Biochemist: Which surface does this 65-residue minibinder cover on its target, a RiboL-PSP-HEPN domain-containing protein from Bacteroidales?

The target sequence is: MESIDNIRISLSEIDVLLDYASQNIGTISKYQLFNKVSIVLLSTKLEVFIEEFLEEHTLRALKGHTNKTIPNQLKDRYFDRAVDLISKERSRNKKNTLLTSLLTLYGNNEQSIDGIKNISPSTKFNYGKHGQTEIEELFKRHGLESFIINEETQKCLRLMNSLIAIRNNVIHQDATPSLTHLTVDEHQKNIQKFIQLIENDINSNKSVYYNE

The binder starts as: SDDFDDSDDDKEKLFATISVLELLVENFKSNGDDKESYKGVFERMLKKYPKHKEIIDAYKERFLN

The predicted pose of the binder on its target:
Amino acid sequence: MESIDNIRISLSEIDVLLDYASQNIGTISKYQLFNKVSIVLLSTKLEVFIEEFLEEHTLRALKGHTNKTIPNQLKDRYFDRAVDLISKERSRNKKNTLLTSLLTLYGNNEQSIDGIKNISPSTKFNYGKHGQTEIEELFKRHGLESFIINEETQKCLRLMNSLIAIRNNVIHQDATPSLTHLTVDEHQKNIQKFIQLIENDINSNKSVYYNE
Amino acid sequence: SDDFDDSDDDKEKLFATISVLELLVENFKSNGDDKESYKGVFERMLKKYPKHKEIIDAYKERFLN
């Protein structure tokens, strides 16, 4: 998947910043600055990756499945989204477009569903806090509940929640956290592990997720 | 006791349910070649919104007649 390849390449930027941090241990203001920028950049890369991955996951699922093969749990998420969108939509023509997508999903004859993206669950974080709970909800919303509740994944999410808390203190309170470049590297390694867990899960579940 | 807005959430869900039900009936009268797709959506609504069974059944009867 392109999102996985892109973040793995993009994380090399953190290595460069940490190298500069390590060269400036003797100058506390520079050392702290490089570590702070690295944490903020790292958390931003994680957020972008999650949204891009879930978008690719959605498109791949719709391309591979039909209305008859889509997992029932995911079908229920599409139903809930369609109902919400229809209730909030003011245009009769747009309401009917949404209903047509819903009817395709529940059609008696087997049909392609690559055209029902308009009723798919959102892949975006809500504006505001993007902690462990919000990540879990996004993954569950897209049929990845077994993955996200897994013990190994939960270990990654707890450390990621700490990363997001540090980033929030930096951005909202203009804090200069007491960090070492080794602590920042631990967070990066944790994100690399999370990405590997996602890749392993996808490769083990291509039939269920994508009808492949 | 002092409550959060659970009753407002229930009213919002009811409004959403009725909005979809009315659209289903109107769309079927105008374009309904595939009754089974519509029946499938009604059946899913009954499972998802058991609190609104009477309203859903009333619309389903209008659809069948």
């Amino acid at each position: 998947m392109e999102s996985i390849d892109n973040i793995r390449i993009s994380l090399s930027e953190i290595d460069v910043l940490l190298d500069y941090a390590s060269q400036n241990i003797g100058t506390i203001s520079k050392y702290q600055l490089f570590n702070k920028v690295s944490i903020v950049l790292l958390s931003t890369k994680l957020e972008v990756f999650i949204e891009e991955f879930l978008e690719e996951h959605t498109l791949r699922a719709l391309k591979g499945h039909t209305n008859k093969t889509i997992p029932n749990q995911l079908k229920d998420r599409y139903f809930d989204r369609a109902v919400d969108l229809i209730s909030k939509e003011r245009s009769r023509n747009k309401k009917n477009t949404l209903l047509t997508s819903l009817l395709t999903l529940y059609g008696n004859n087997e049909q392609s569903i690559d055209g029902i993206k308009n009723i798919s669950p959102s892949t975006k974080f809500n504006y505001g806090k993007h902690g462990q709970t919000e990540i879990e909800e996004l993954f569950k919303r897209h049929g990845l509940e077994s993955f996200i509740i897994n013990e190994e994944t939960q270990k990654c999410l707890r450390l990621m929640n700490s990363l997001i808390a540090i980033r929030n203190n930096v951005i909202h309170q203009d804090a200069t956290p007491s960090l070492t470049h080794l602590t920042v590297d631990e967070h990066q390694k944790n994100i690399q592990k999370f990405i590997q867990l996602i890749e392993n899960d996808i490769n083990s579940n291509k039939s269920v997720y994508y009808n492949e | 006791s002092d409550d959060f807005d659970d009753s407002d959430d229930d009213k919002e869900k009811l409004f959403a349910t009725i909005s979809v039900l009315e659209l289903l009936v109107e769309n079927f009268k105008s374009n309904g070649d595939d009754k089974e797709s519509y029946k499938g959506v009604f059946e899913r609504m009954l499972k998802k919104y058991p609190k609104h069974k009477e309203i859903i059944d009333a619309y389903k009867e209008r659809f069948l007649n």

Structural biologist: A mostly helical face. The target's F79, V83, I86, L99, L102, L103 and Y106 offer a largely hydrophobic surface, accompanied by the charged D76, D80 and R92 and a loop bearing N108. The binder lays its first two helices across it. Every structure and effect on binding discussed here is a computational prediction, not a measurement.

Biochemist: The first step is S37T. Is that substitution predicted to strengthen binding?

Structural biologist: Yes, it strengthens predicted binding and is carried into the parent sequence. In the binder's second helix, S37 rests against target L103. Threonine keeps that contact, reaches target G107 and hydrogen bonds to the backbone of N108. Its extra methyl group may help position the hydroxyl beside this loop.

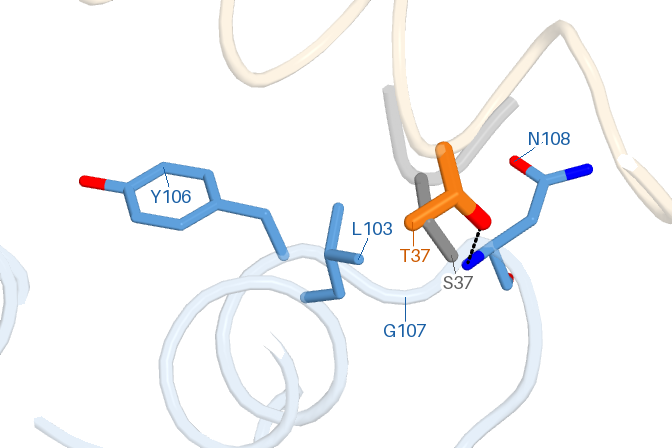
S37T is shown with the old side chain in gray, the new one in orange, and target L103, Y106, G107 and N108 in blue. Here and below, any dashes link polar atoms that lie close in one sampled model; a bond that most other predictions lack is treated as absent in the text.

Biochemist: Does Y38I give better modelled affinity than the parent sequence has?

Structural biologist: No, modelled affinity is poorer, so tyrosine stays. Y38, in the second helix, lies against target L103, whereas isoleucine finds no lasting partner. The binder shifts, gaining contacts with target F79, L103 and Y106 through other residues, while its first helix loses packing against S87 and R92. The aromatic ring may help set the binder's orientation.

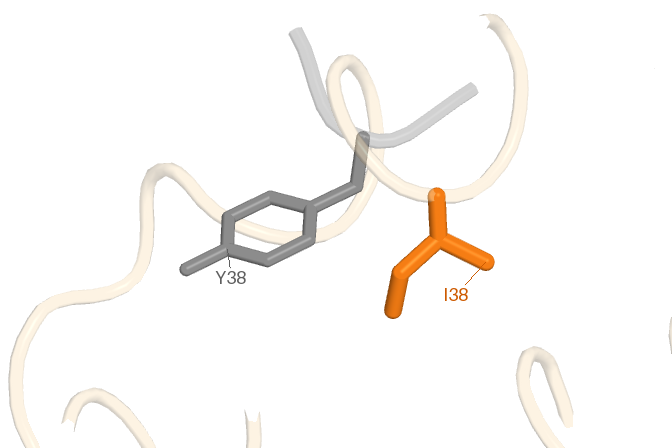
Y38I is shown with the old binder laid onto the new pose.

Biochemist: Is the D34E variant expected to bind more tightly or more loosely?

Structural biologist: Far more loosely, by prediction, and it is dropped. D34 sits in a binder loop and only grazes target N108. With glutamate, the binder cannot be placed reliably. Since the charge is unchanged, the shorter aspartate may matter for the loop's shape.

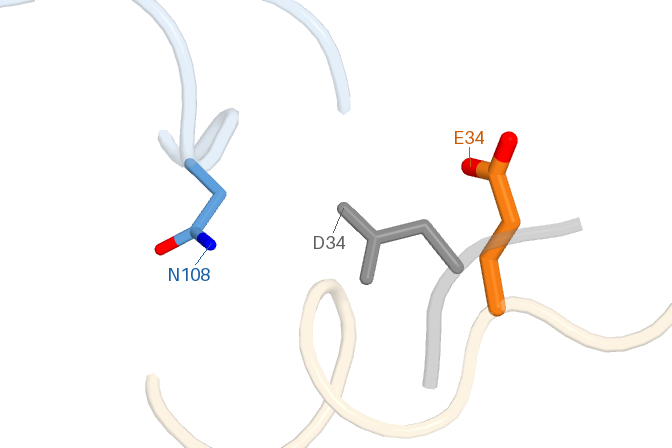
D34E is shown near target N108, with the variant laid onto the earlier design's pose.

Biochemist: Does L23V cost anything in predicted binding?

Structural biologist: Yes, predicted binding weakens, so leucine remains. From the first helix, L23 reaches target I86, R92, K95 and L99. Valine retains only K95 and L99, and is probably too short to span this patch.

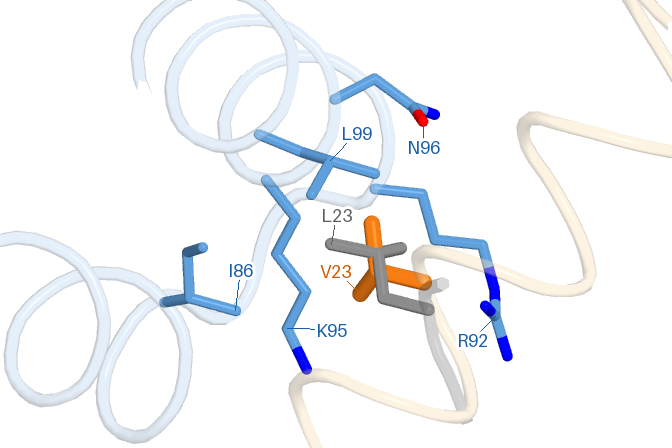
L23V is shown among target I86, R92, K95, N96 and L99.

Biochemist: Does T17V strengthen computed binding?

Structural biologist: Yes, computed binding is stronger, and V17 joins the parent sequence. Neither residue at this first-helix position touches the target consistently, though binder E36 gains packing against target N108. Replacing a hydroxyl with a methyl might improve the binder's internal packing, but the contacts offer no direct explanation.

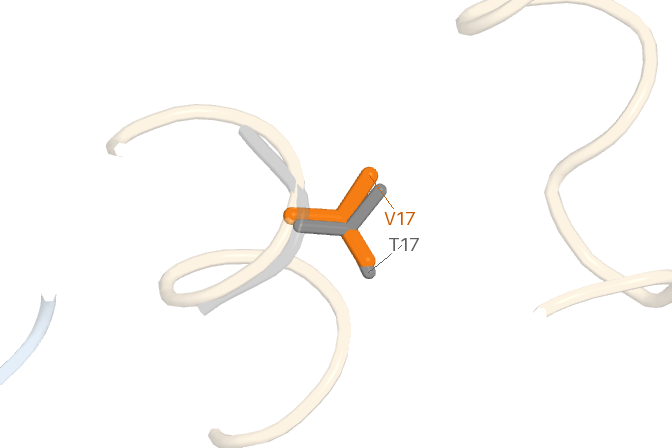
T17V is shown with no target residue close enough to draw.

Biochemist: Does M45L improve on the parent sequence's predicted affinity?

Structural biologist: Yes, predicted affinity is better, and the substitution is kept. Both side chains meet target F79 from the second helix. Elsewhere, binder V41 gains target L102 and L103, binder E36 trades packing for a hydrogen bond to N108, and binder T37 loses L103 and G107. The less flexible leucine may seat this helix more favorably.

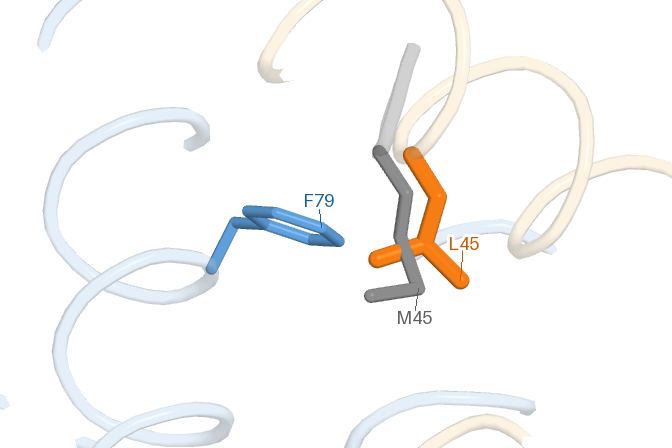
M45L is shown beside target F79.

Biochemist: With D3S, is modelled binding tighter or looser?

Structural biologist: Neither; it is modelled to bind about as well, so D3 stays. Neither aspartate nor serine engages the target from this loop near the binder's N terminus, which suggests that its charge matters little.

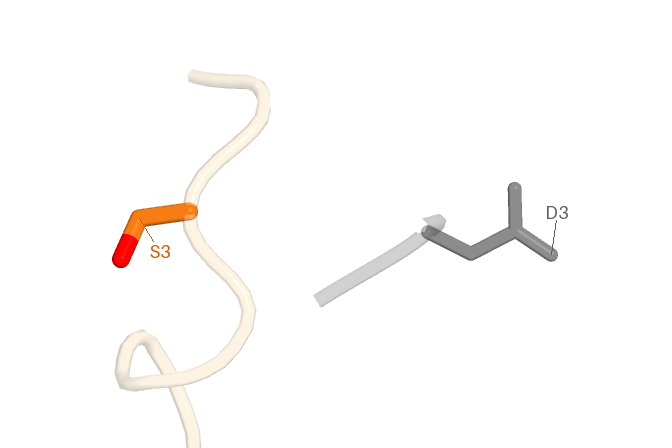
D3S is shown with the old binder superimposed on the new pose.

Biochemist: The next step is K53E. Does it cost anything in predicted binding?

Structural biologist: No cost; predicted binding holds about level, and K53 stays. In the binder's third helix, neither lysine nor glutamate keeps a target contact, which probably explains why reversing the charge changes little.

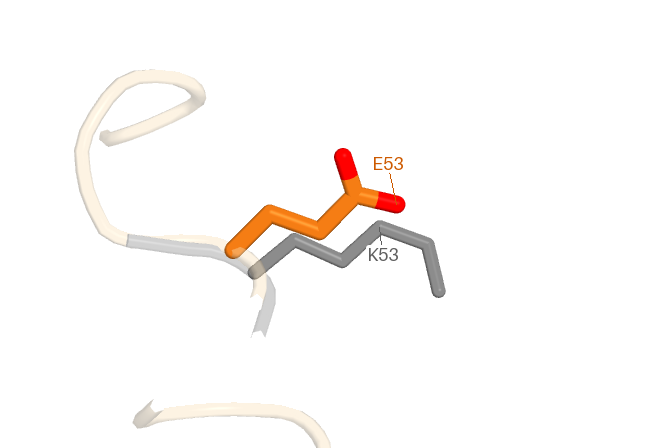
K53E is shown with no target residue near enough to draw.

Biochemist: Is D5F expected to strengthen binding?

Structural biologist: No, predicted binding gets weaker, and the substitution is discarded. Neither residue in this binder loop makes a persistent target contact. However, binder E36, T37 and V41 undo the contact changes that accompanied M45L. The effect seems indirect, and how it reaches the second helix is unclear.

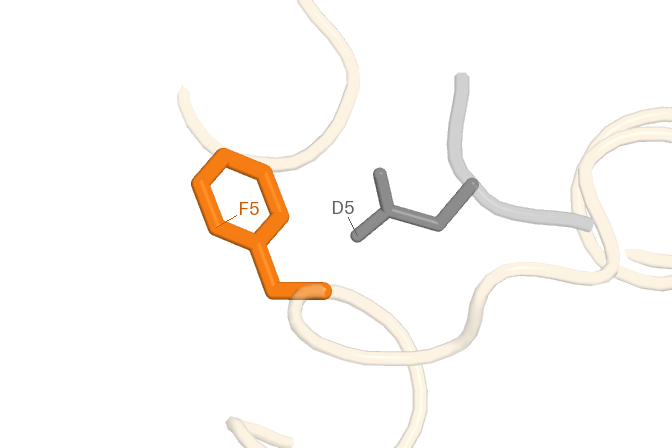
D5F is shown with the old binder overlaid on the new pose.

Biochemist: Does D8Y give better computed affinity than the parent sequence has?

Structural biologist: No, computed affinity is about equal, and D8 remains. Early in the first helix, neither side chain settles against the target. Binder L23 picks up packing against target R92, without evident benefit.

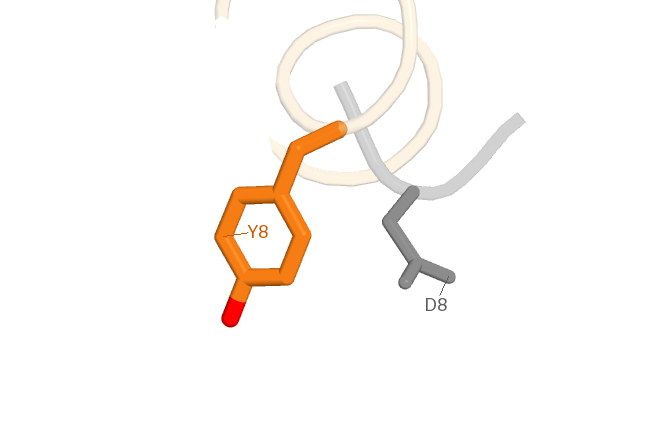
D8Y is shown with no target residue within drawing distance.

Biochemist: For Y49Q, is predicted binding tighter or looser?

Structural biologist: Looser, by prediction, so tyrosine is retained. From a binder loop, Y49 brushes target F79 and V83; glutamine holds on to neither. Binder F4 gains packing against target D80 and V83 and a backbone hydrogen bond with D80. Meanwhile, binder E36 loses a hydrogen bond to target N108, and binder V41 and K48 lose packing against target L103 and D76, respectively. The ring may help position the second helix.

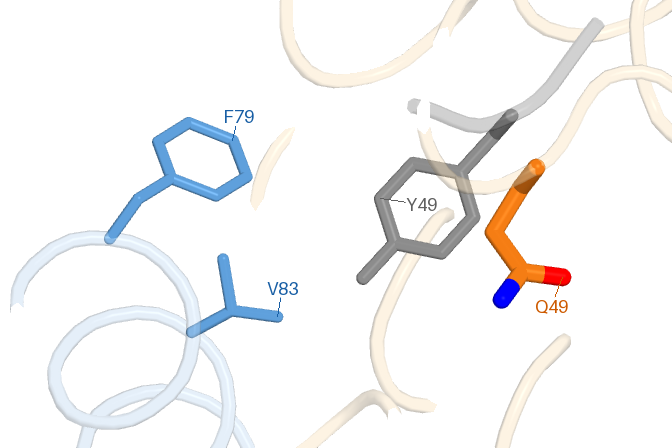
Y49Q is shown near target F79 and V83.

Biochemist: Does R44A cost any modelled binding?

Structural biologist: No cost; modelled binding holds, though the substitution is not adopted. In the second helix, R44 forms a salt bridge with target D76 and leans on F79 and Y106. Alanine keeps the aromatic contacts but loses the bridge, and binder K48 also lets go of D76. Pairing with that aspartate appears dispensable.

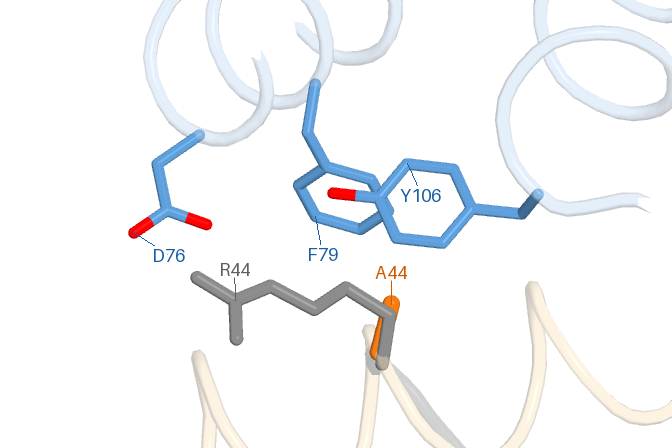
R44A is shown with target D76, F79 and Y106.

Biochemist: Does L24M strengthen predicted binding?

Structural biologist: No, predicted binding is about the same, and L24 stays. Both side chains contact target L99 from the first helix, so this spot seems to accept either of these similarly sized hydrophobic residues.

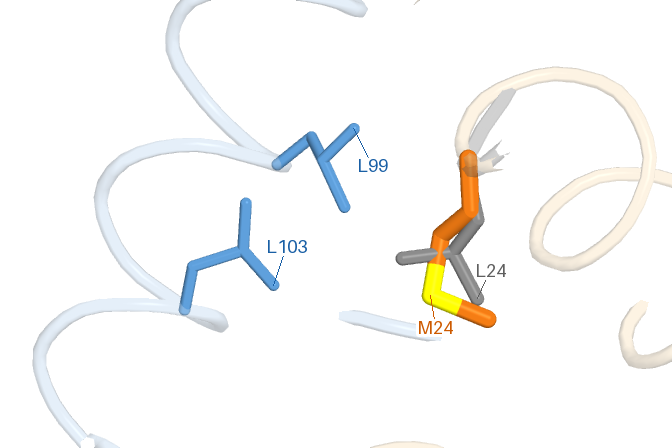
L24M is shown beside target L99 and L103.

Biochemist: Does E36D give better expected affinity?

Structural biologist: No, expected affinity is about equal, so E36 remains. This second-helix glutamate hydrogen bonds to target N108 through both backbone and side chain. The shorter aspartate keeps the backbone bond and the negative charge, suggesting that the side-chain bond adds little.

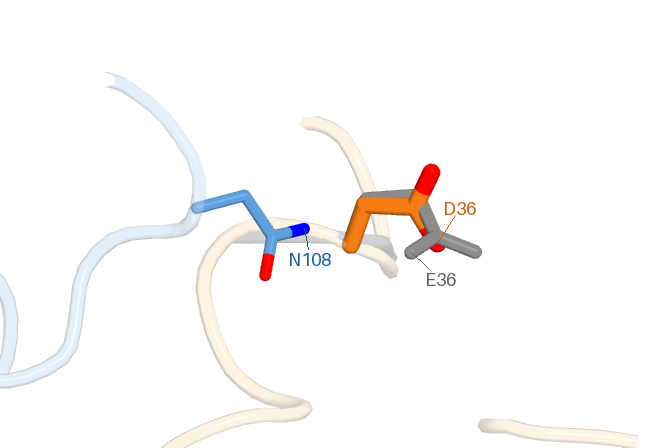
E36D is shown next to target N108.

Biochemist: Is E36W modelled to bind more tightly or more loosely?

Structural biologist: Much more loosely in the prediction, and it is dropped. Tryptophan also keeps only the backbone bond to target N108, while binder R44 gains packing against target D76. Aspartate gives up the side-chain bond harmlessly, so the likelier trouble is tryptophan's bulk or the missing charge.

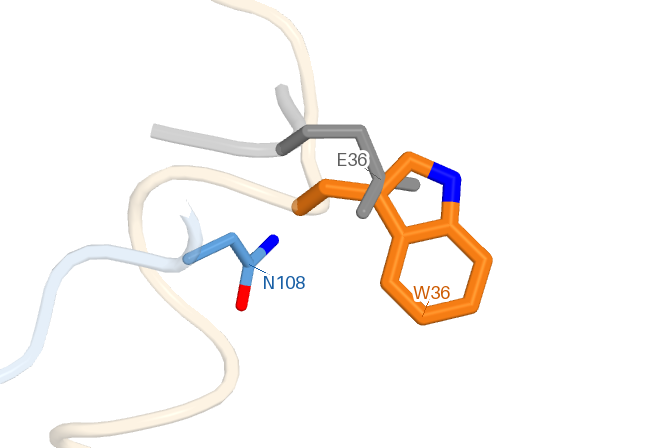
E36W is shown next to target N108.

Biochemist: Does E26I cost anything in computed binding?

Structural biologist: Yes, the computed loss is large, so glutamate stays. From the first helix, E26 forms a salt bridge with target R92. Isoleucine only skims that arginine and cannot balance its charge. This ion pair appears to matter far more than those with target D76.

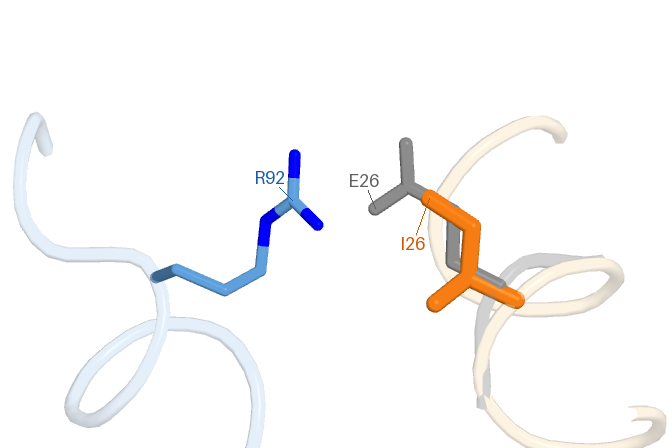
E26I is shown with target R92.

Biochemist: Is V20K predicted to strengthen binding?

Structural biologist: No, predicted binding gets far weaker, and valine is kept. V20, in the first helix, nestles against target V83 and I86. The lysine variant has no trustworthy placement, plausibly because a long, charged side chain is costly to bury against these hydrophobic residues.

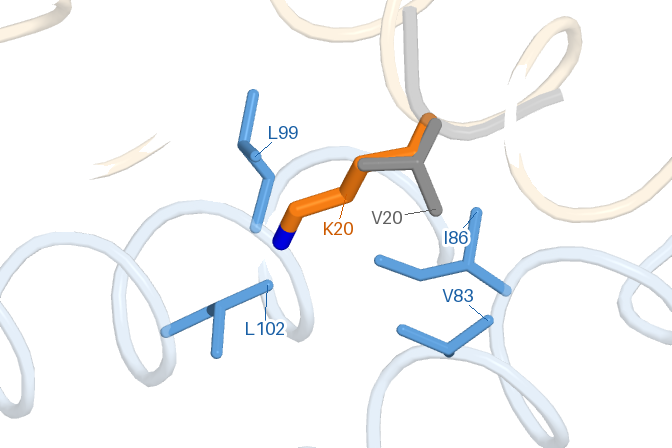
V20K is shown with target V83, I86, L99 and L102, the variant laid onto the earlier design's pose.

Biochemist: Does N27L give better modelled affinity than the parent sequence has?

Structural biologist: No, modelled affinity is far poorer, so asparagine remains. N27, in the first helix, hydrogen bonds to target N96 and touches L99. Leucine leaves the binder's position uncertain. Its side chain cannot form that hydrogen bond, which may explain the loss.

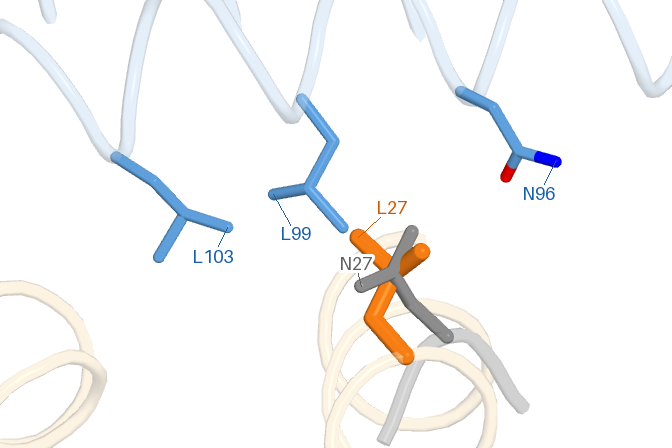
N27L is shown with target N96, L99 and L103.

Biochemist: Which design comes out best overall?

Structural biologist: S37T+T17V+M45L, which is predicted to bind far better than the starting design and has a confidently modelled interface.

Its sequence is: SDDFDDSDDDKEKLFAVISVLELLVENFKSNGDDKETYKGVFERLLKKYPKHKEIIDAYKERFLN

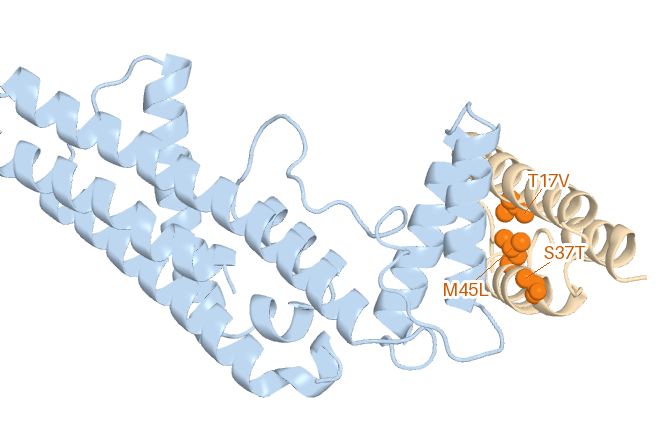
The whole final complex is shown with the target in pale blue, the binder in pale orange, and the side chains changed by S37T+T17V+M45L as orange spheres.

Biochemist: What does this target want from a binder?

Structural biologist: The predictions favor hydrophobic packing flanked by specific polar contacts. On the binder's first helix, that means valine at 20 against target V83 and I86, leucine's reach at 23, and leucine or methionine at 24 against target L99. Binder E26 supplies the charge for target R92, and binder N27 the amide for target N96.

On the second helix, they favor an acidic residue at 36, threonine at 37, tyrosine at 38 and leucine at 45 against target F79. Binder V41 and K48 also contact the target but are never varied, while arginine at 44 seems optional. Binder V17, D5, D34 and Y49 are preferred to their alternatives despite little or no direct contact.

The predictions argue against lysine at binder position 20, a shorter side chain at 23, a longer one at 34, tryptophan at 36, and hydrophobic replacements for the polar residues at 26 and 27.